# An antibody Fv against a Bacteroidota heavy metal-associated protein

The target is a heavy metal-associated protein from Bacteroidota.

Target sequence: MEKKFRFKTTLKCSGCVSKVTPFLNSLRDVTEWSVDLQHPDKVLTVMLKTGDTHSVKKAFENAGYKVEEFR

Starting Fv, with heavy (HC) and light (LC) chains each numbered sequentially: VH: QVQLVQSGAEVKKPGASVKVSCKGSGYSIYYLFIHWVRQAPGQRLEWIGEILPQDGTTKYNQKFKGRVTLTVDISASTAYMELSSLRSEDTAVYYCARLNKNQGGRYFDIWGQGTLVTVSS VL: DVVMTQSPLSLPVTPGEPASISCRSSQSVENRDGRTFLNWYLQKPGQSPQLLIYGASNRASGVPDRFSGSGSGTDFTLKISRVEAEDVGVYYCMQAFQEPWTFGQGTKVEIK

Co-folded model of the target and the binder:
Amino acid sequence: MEKKFRFKTTLKCSGCVSKVTPFLNSLRDVTEWSVDLQHPDKVLTVMLKTGDTHSVKKAFENAGYKVEEFR
Amino acid sequence: QVQLVQSGAEVKKPGASVKVSCKGSGYSIYYLFIHWVRQAPGQRLEWIGEILPQDGTTKYNQKFKGRVTLTVDISASTAYMELSSLRSEDTAVYYCARLNKNQGGRYFDIWGQGTLVTVSS
Amino acid sequence: DVVMTQSPLSLPVTPGEPASISCRSSQSVENRDGRTFLNWYLQKPGQSPQLLIYGASNRASGVPDRFSGSGSGTDFTLKISRVEAEDVGVYYCMQAFQEPWTFGQGTKVEIK
């Protein structure tokens, strides 16, 4: 069953989102995602098939950004 | 800007195979989630399957099981669809398309121009 | 497989008039969080399909606001508030909820 995860991110603008987009779109465990740039923490919301949050974190790090799971 | 450019039209006889290419330009295909869709004349669009170039994993519409093979050549930035044991009803335009998941969706936002495959004796 | 049924299959229109296309799925295409995986595409004559609407109601980038989508569960509607000559072509709904992903039969919109 898919599960929703939310992350604080270091994204700043739509250009930053474009840089992470290919990495997120290529993760098979990520079935859908969105970024709320109006939120102070630039929140990423993702749906994961198996809850593989490690792949999401690595994708952001490879693009030069950081994420922290939202509690 | 991302484009998907497909190989040219093909004419085949029943029983033959066809291999259609889909080249990513303006962007490495490595980062694209590629789907294949066909449209027979006067018919609805029909999903064939998907491939993730990063790991080569595939899923197929069961209708085509055993006859379709999706592959990728990352160094050439090109995905391929091979359909074997062709029949006249396989006459169709074959499309590749990028799956986009942005904004909580699942949709094809970039399509190749299509490749007409005609199967006739 | 989820069967997608469109009506009408042919829709002759006069430019400037509204148009409405129905799409019905044989089962819900909505996940447990209420997110709907219903898309609309336009295939203009001689062209590849192009995305108009995703998630039942979200316009894709660059799509004019005369296009709108609505619906939930199994019943969905695409509306064109004022049809223009460039809007002719075949409109398809598509579900991306359950594999195999499936399309409707298409609705041919043409100038009468």

Every structure and every change in binding described here is computed, and none has been measured at the bench.

## The heavy chain around target R28

Introduced into the starting design, HC T58V produces no net change in predicted binding. This CDR-H2 threonine only grazes target R28, and valine, similar in shape but without the hydroxyl, does the same. Elsewhere HC Q103 comes to rest against target S34, to no evident benefit. The starting sequence remains our working design.

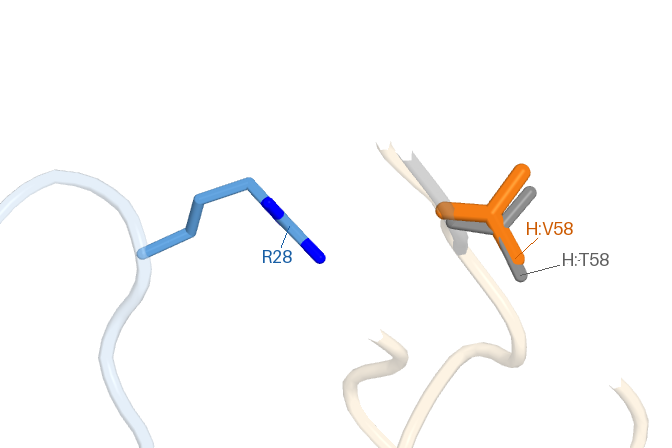
HC T58V beside target R28, with the old side chain in gray, the new one in orange and the target in blue. Here and below, any dashes link polar atoms that lie close in one sampled model; a bond that most other predictions lack is treated as absent in the text.

Next is HC F33S, and the computed verdict is a loss. The phenylalanine, in CDR-H1, lies against target R28. With serine there, the model cannot place the binder reliably, so we have no new contacts to read. An aromatic ring offers arginine a broad surface to lean on, and serine is probably too small to stand in for it. The phenylalanine stays.

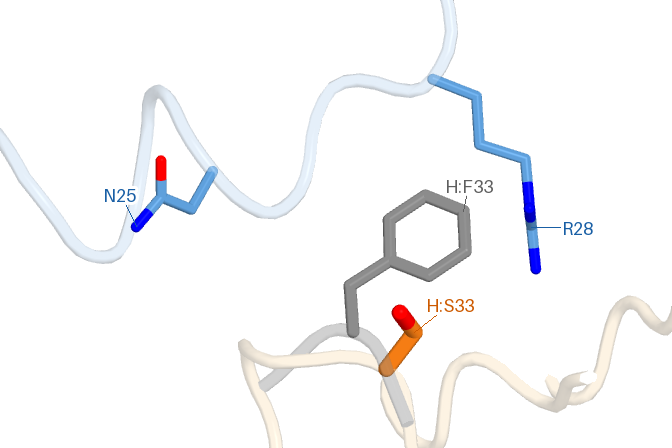
HC F33S with target N25 and R28.

## CDR-L1 and CDR-H3 along the target's strands

LC D33Y is expected to strengthen the complex. The CDR-L1 aspartate hardly reaches target K4 and M47, whereas tyrosine packs against both. An acid near a lysine looks attractive on paper, but much of a lysine is hydrocarbon, and together with methionine it plausibly makes a better seat for a ring than for a short carboxylate. This swap joins the working design.

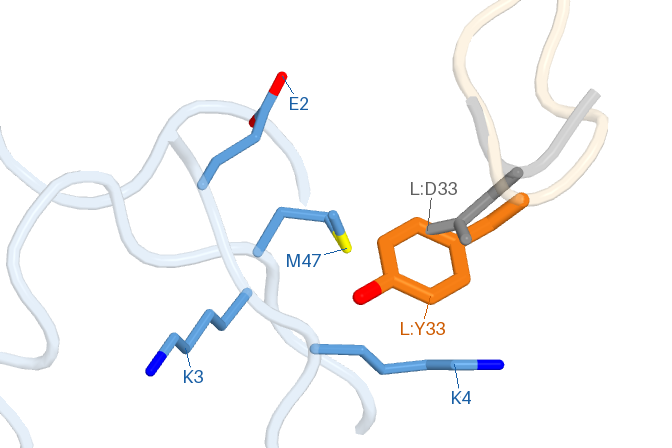
LC D33Y with target E2, K3, K4 and M47.

What HC N102R does to modelled binding is improve it. Asparagine at this CDR-H3 position rests on target W33. Arginine keeps that contact and extends to target V17 in a helix. The likely advantage is reach, with one long side chain touching both strand and helix. We carry it forward alongside LC D33Y.

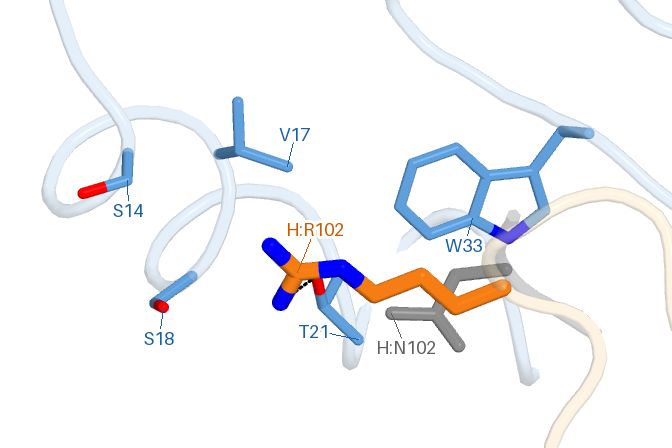
HC N102R with target S14, V17, S18, T21 and W33.

The HC K101E candidate loses a great deal of predicted affinity. The lysine is heavily engaged: it hydrogen bonds to the backbone of target N25, L27 and V30, and packs against target N25, V30 and T31. Its own main chain bonds to target N25 and to the backbone of target W33. The glutamate variant yields no trustworthy pose. Backbone carbonyls are good partners for an ammonium group, and a carboxylate would presumably be repelled by them while having no hydrogen to donate. We keep the lysine.

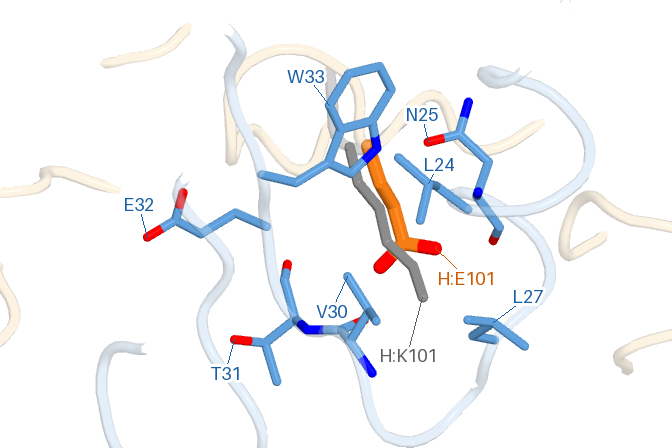
HC K101E, laid onto the earlier design's pose, among target residues including N25, L27, V30, T31 and W33.

## The heavy chain near target N25 and R28

The bottom line on HC T58Q is that predicted binding is unaffected. Glutamine, though longer than threonine, still only brushes target R28. With valine also making no real difference, this looks like a tolerant position at the rim of the interface. The working design retains threonine.

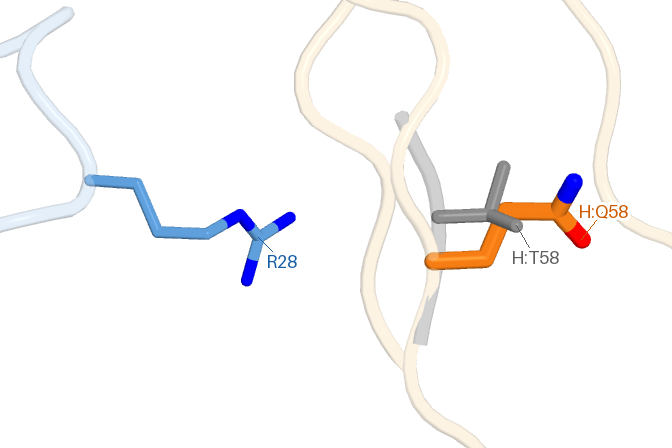
HC T58Q beside target R28.

Put into the working design, HC N100G produces a large loss in computed binding. This CDR-H3 asparagine hydrogen bonds to target N25, and the glycine candidate has no dependable docking geometry. Removing the side chain takes away an amide and also frees the backbone, right beside HC K101. Either could matter, and this swap cannot separate them. It is set aside.

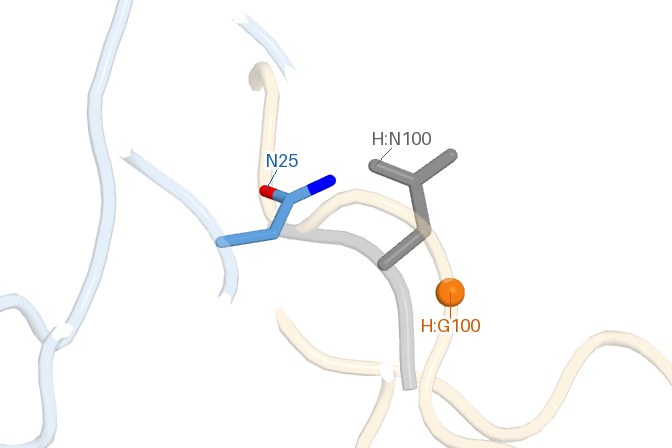
HC N100G beside target N25.

## CDR-L1 at the target's N terminus and E32

For LC F37R, the predicted verdict is a gain. Phenylalanine simply lies against target E32, while arginine forms salt bridges with both target E2 and E32. A cation seems the more natural partner for this pair of acids.

The neighbours adjust too. LC N31 now packs against target E2 and hydrogen bonds to it, and LC Y33 picks up target K3. HC R106 gives up its salt bridge to target E2 and its hydrogen bond to target T31. In effect, the light chain takes over that glutamate from the heavy chain. The swap is carried forward.

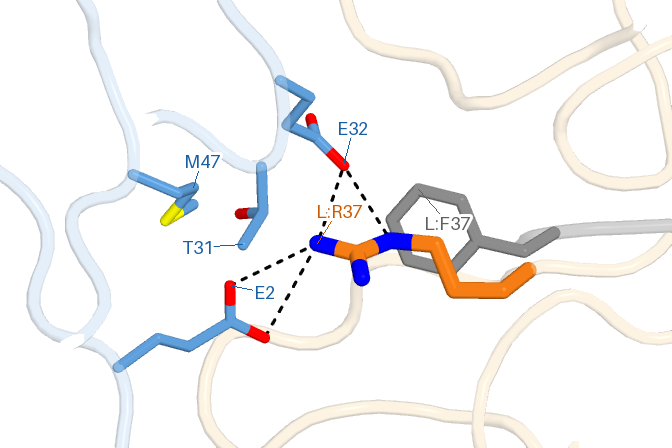
LC F37R with target E2, T31, E32 and M47.

LC R32P is expected to weaken the complex. The arginine lies along target M1 and hydrogen bonds to the backbone of target E2, whereas proline makes only a glancing contact with the methionine. Both neighbours suffer as well: LC N31 stops packing against target E2, and LC Y33 loses a hydrogen bond to the backbone of target K4. Proline's constrained ring may therefore disturb the loop in addition to removing a useful side chain. The arginine stays.

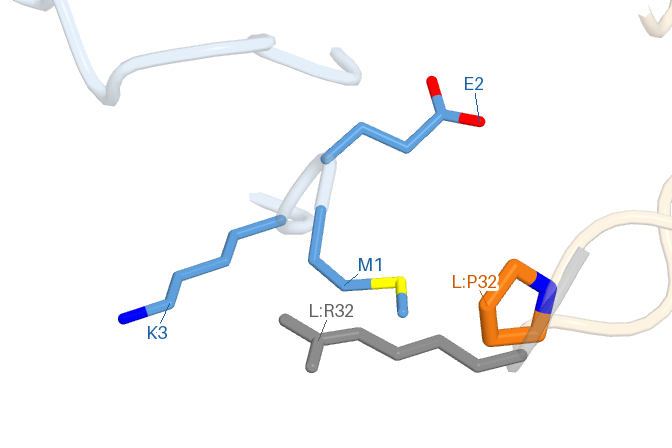
LC R32P with target M1, E2 and K3.

## The heavy chain along target N25 to W33

What HC Q54D does to predicted binding is reduce it sharply. The CDR-H2 glutamine hydrogen bonds to target S26 at the end of a helix. The aspartate candidate's pose is too uncertain to interpret. Aspartate may be too short to make the bond, or its charge may be unwelcome, but one hydrogen bond does not obviously account for so large a drop. We keep glutamine.

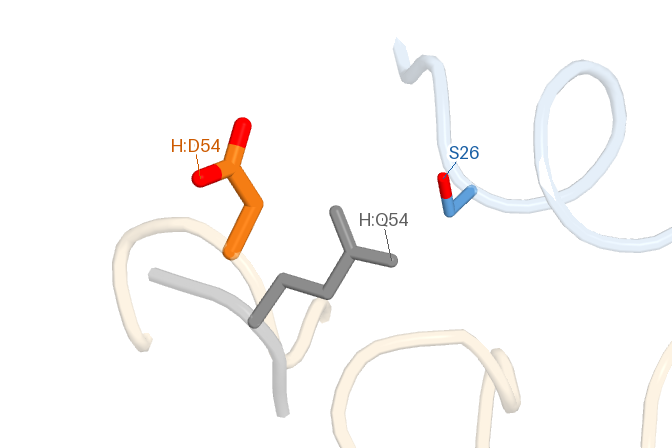
HC Q54D beside target S26.

The HC L52Q candidate loses much of its modelled affinity. Leucine, also in CDR-H2, packs against target S26 and R28. Glutamine holds on to the arginine but exchanges packing on the serine for a hydrogen bond to its backbone. Farther away, HC R106 comes off target T31, and LC N31 loses both its hydrogen bond and its packing with target E2. The new polar contact appears to be poor compensation for leucine's nonpolar fit, and the swap is dropped.

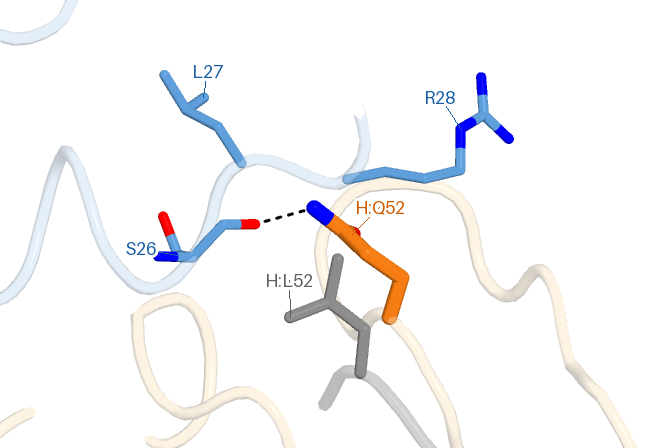
HC L52Q with target S26, L27 and R28.

With HC K101L, the upshot is poorer predicted binding. Leucine retains the main-chain bond to target N25 and packs against target V30, T31 and W33. It cannot make lysine's bonds to the backbone of target N25, L27 and V30, and the main-chain pairing with target W33 also goes. HC Q103 gains a bond to the backbone of target V35, but HC R106 lets go of target T31, as LC N31 does of target E2.

The penalty is milder than with glutamate. That suggests hydrocarbon can do part of lysine's job, while the rest needs the charged tip. Lysine remains in the working design.

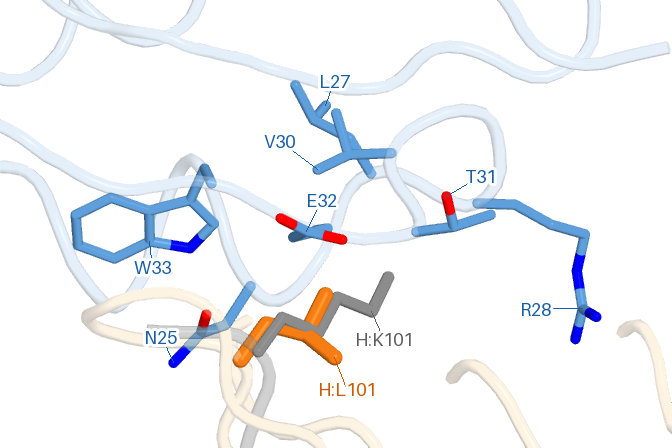
HC K101L among target residues including N25, L27, V30, T31 and W33.

Introducing HC L52D produces a large loss in predicted binding. Aspartate packs against target R28 and even forms a salt bridge with it, but no longer covers target S26. HC Y31 picks up contact with that serine, HC T57 trades its main-chain bond to target R28 for packing, and LC N31 stops packing against target E2.

Target R28 already has an acidic partner in HC E50, so a second may not repay the cost of stripping water from a carboxylate. Both polar replacements fare badly, which points to the nonpolar surface of HC L52 as the useful feature. We leave it in place.

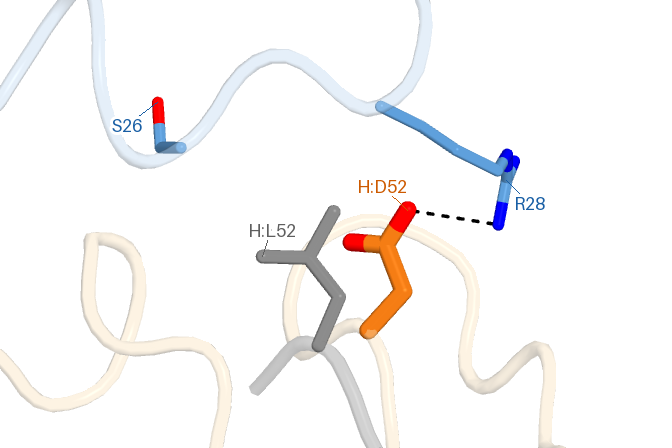
HC L52D with target S26 and R28.

## CDR-H3 from tip to base

For HC Q103G, the computed verdict is a gain. Glutamine and glycine both pair with target W33 backbone to backbone, so that bond needs no side chain. The only other change is that LC N31 stops packing against target E2, and the contacts do not explain the improvement. Glycine might let the loop adopt its bound shape with less strain. The swap enters the working design.

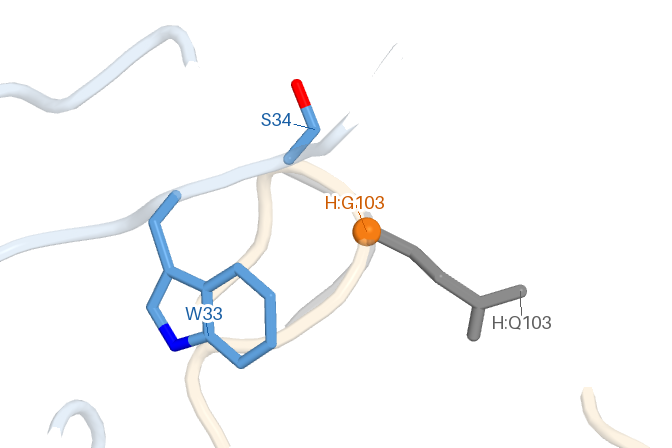
HC Q103G with target W33 and S34.

HC F108L is expected to weaken the complex. Neither residue makes a persistent contact with the target from this position at the base of CDR-H3. Even so, HC R102 loses a hydrogen bond to target T21, and LC R35 comes away from target M47. The effect is presumably indirect, with the ring supporting the loop or the pairing of the two variable domains. We keep phenylalanine.

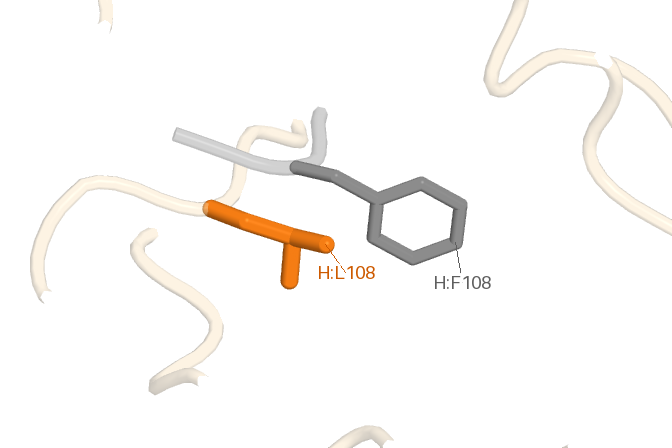
HC F108L, with no target residue near enough to be drawn.

What HC K101L does, now with glycine at HC 103, is again reduce predicted binding. Leucine keeps the main-chain bond to target N25 and touches target V30 and W33, but lysine's hydrogen bonds to the target backbone are gone.

Other contacts shuffle. HC Q54 packs against target S26, HC D55 forms a salt bridge with target R28, and HC R102 bonds to the backbone of target S14 while losing target T21. HC F33 leaves target R28, and HC R106 leaves target T31. A loss in both backgrounds supports the case for the ammonium group, and lysine stays.

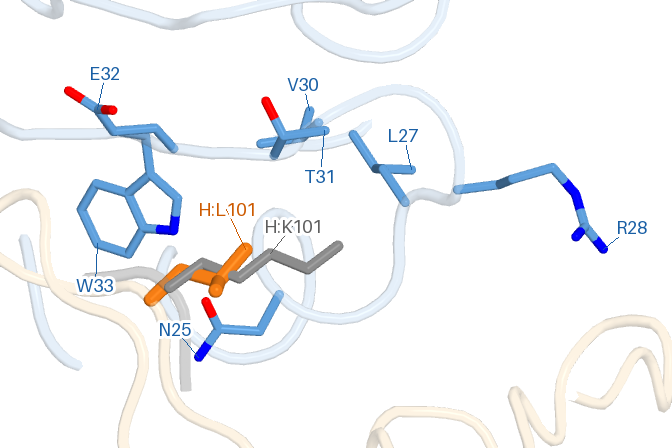
HC K101L with nearby target residues including N25, L27, R28, V30 and W33.

The HC R102L candidate suffers a steep fall in predicted affinity. In the working design, arginine packs against target V17 and W33 and hydrogen bonds to target S18 and T21. Leucine keeps only the tryptophan. HC K101 also stops packing against target V30 and T31, and LC N31 loses its bond to target E2, although LC Y33 gains one to that residue's backbone. Like the original asparagine, leucine makes no contact with the helix, so arginine's length and polar end probably both count. The swap is not kept.

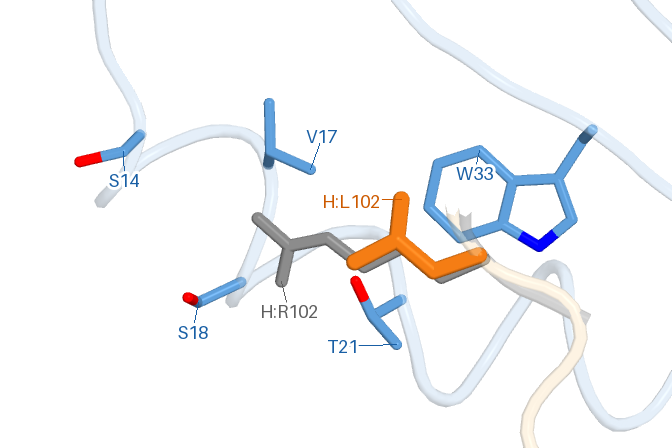
HC R102L with target S14, V17, S18, T21 and W33.

## The whole interface

The best design carries HC N102R/Q103G and LC D33Y/F37R. It is predicted to bind far better than the start, and its interface is modelled with confidence.

Its sequence: VH: QVQLVQSGAEVKKPGASVKVSCKGSGYSIYYLFIHWVRQAPGQRLEWIGEILPQDGTTKYNQKFKGRVTLTVDISASTAYMELSSLRSEDTAVYYCARLNKRGGGRYFDIWGQGTLVTVSS VL: DVVMTQSPLSLPVTPGEPASISCRSSQSVENRYGRTRLNWYLQKPGQSPQLLIYGASNRASGVPDRFSGSGSGTDFTLKISRVEAEDVGVYYCMQAFQEPWTFGQGTKVEIK

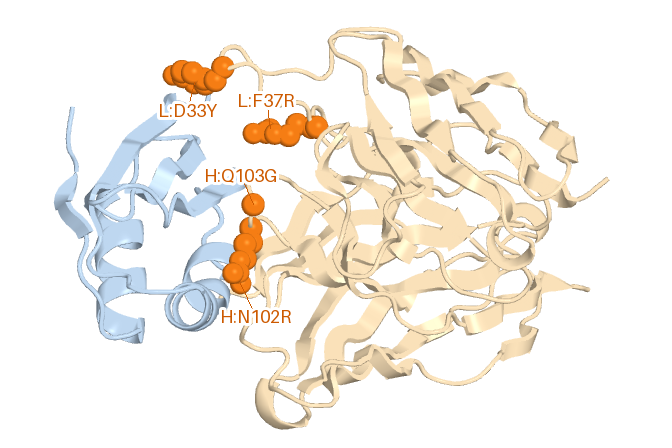
The whole final complex, with the target in pale blue, the binder in pale orange and the side chains that differ from the start as orange spheres.

The predictions favor a CDR-H3 that pairs its backbone with target W33 and reaches outward with specific side chains. That means asparagine at HC 100 for target N25, lysine at HC 101 for the backbone of target N25, L27 and V30, and arginine at HC 102 to span from target W33 to the helix at V17, S18 and T21. Glycine is preferred to glutamine at HC 103, and phenylalanine to leucine at HC 108, probably for reasons of loop shape.

Around target S26 and R28, they favor an aromatic ring at HC 33, a nonpolar leucine at HC 52 and glutamine at HC 54, while HC 58 tolerates both substitutions tried. HC E50 and T57 also engage target R28, and HC Y31 covers target P22 and F23, though no swap tests these. In CDR-L1, the preferences are tyrosine at LC 33 against target K3, K4 and M47, arginine at LC 37 for target E2 and E32, and arginine at LC 32 along target M1.

The changes to avoid, on these predictions, are acids at HC 52, 54 or 101, glutamine at HC 52, leucine in place of the long cations at HC 101 and 102, very small residues at HC 33 or 100, and proline at LC 32. A new hydrogen bond or salt bridge is no guarantee of better modelled binding, and has to be weighed against the packing it displaces.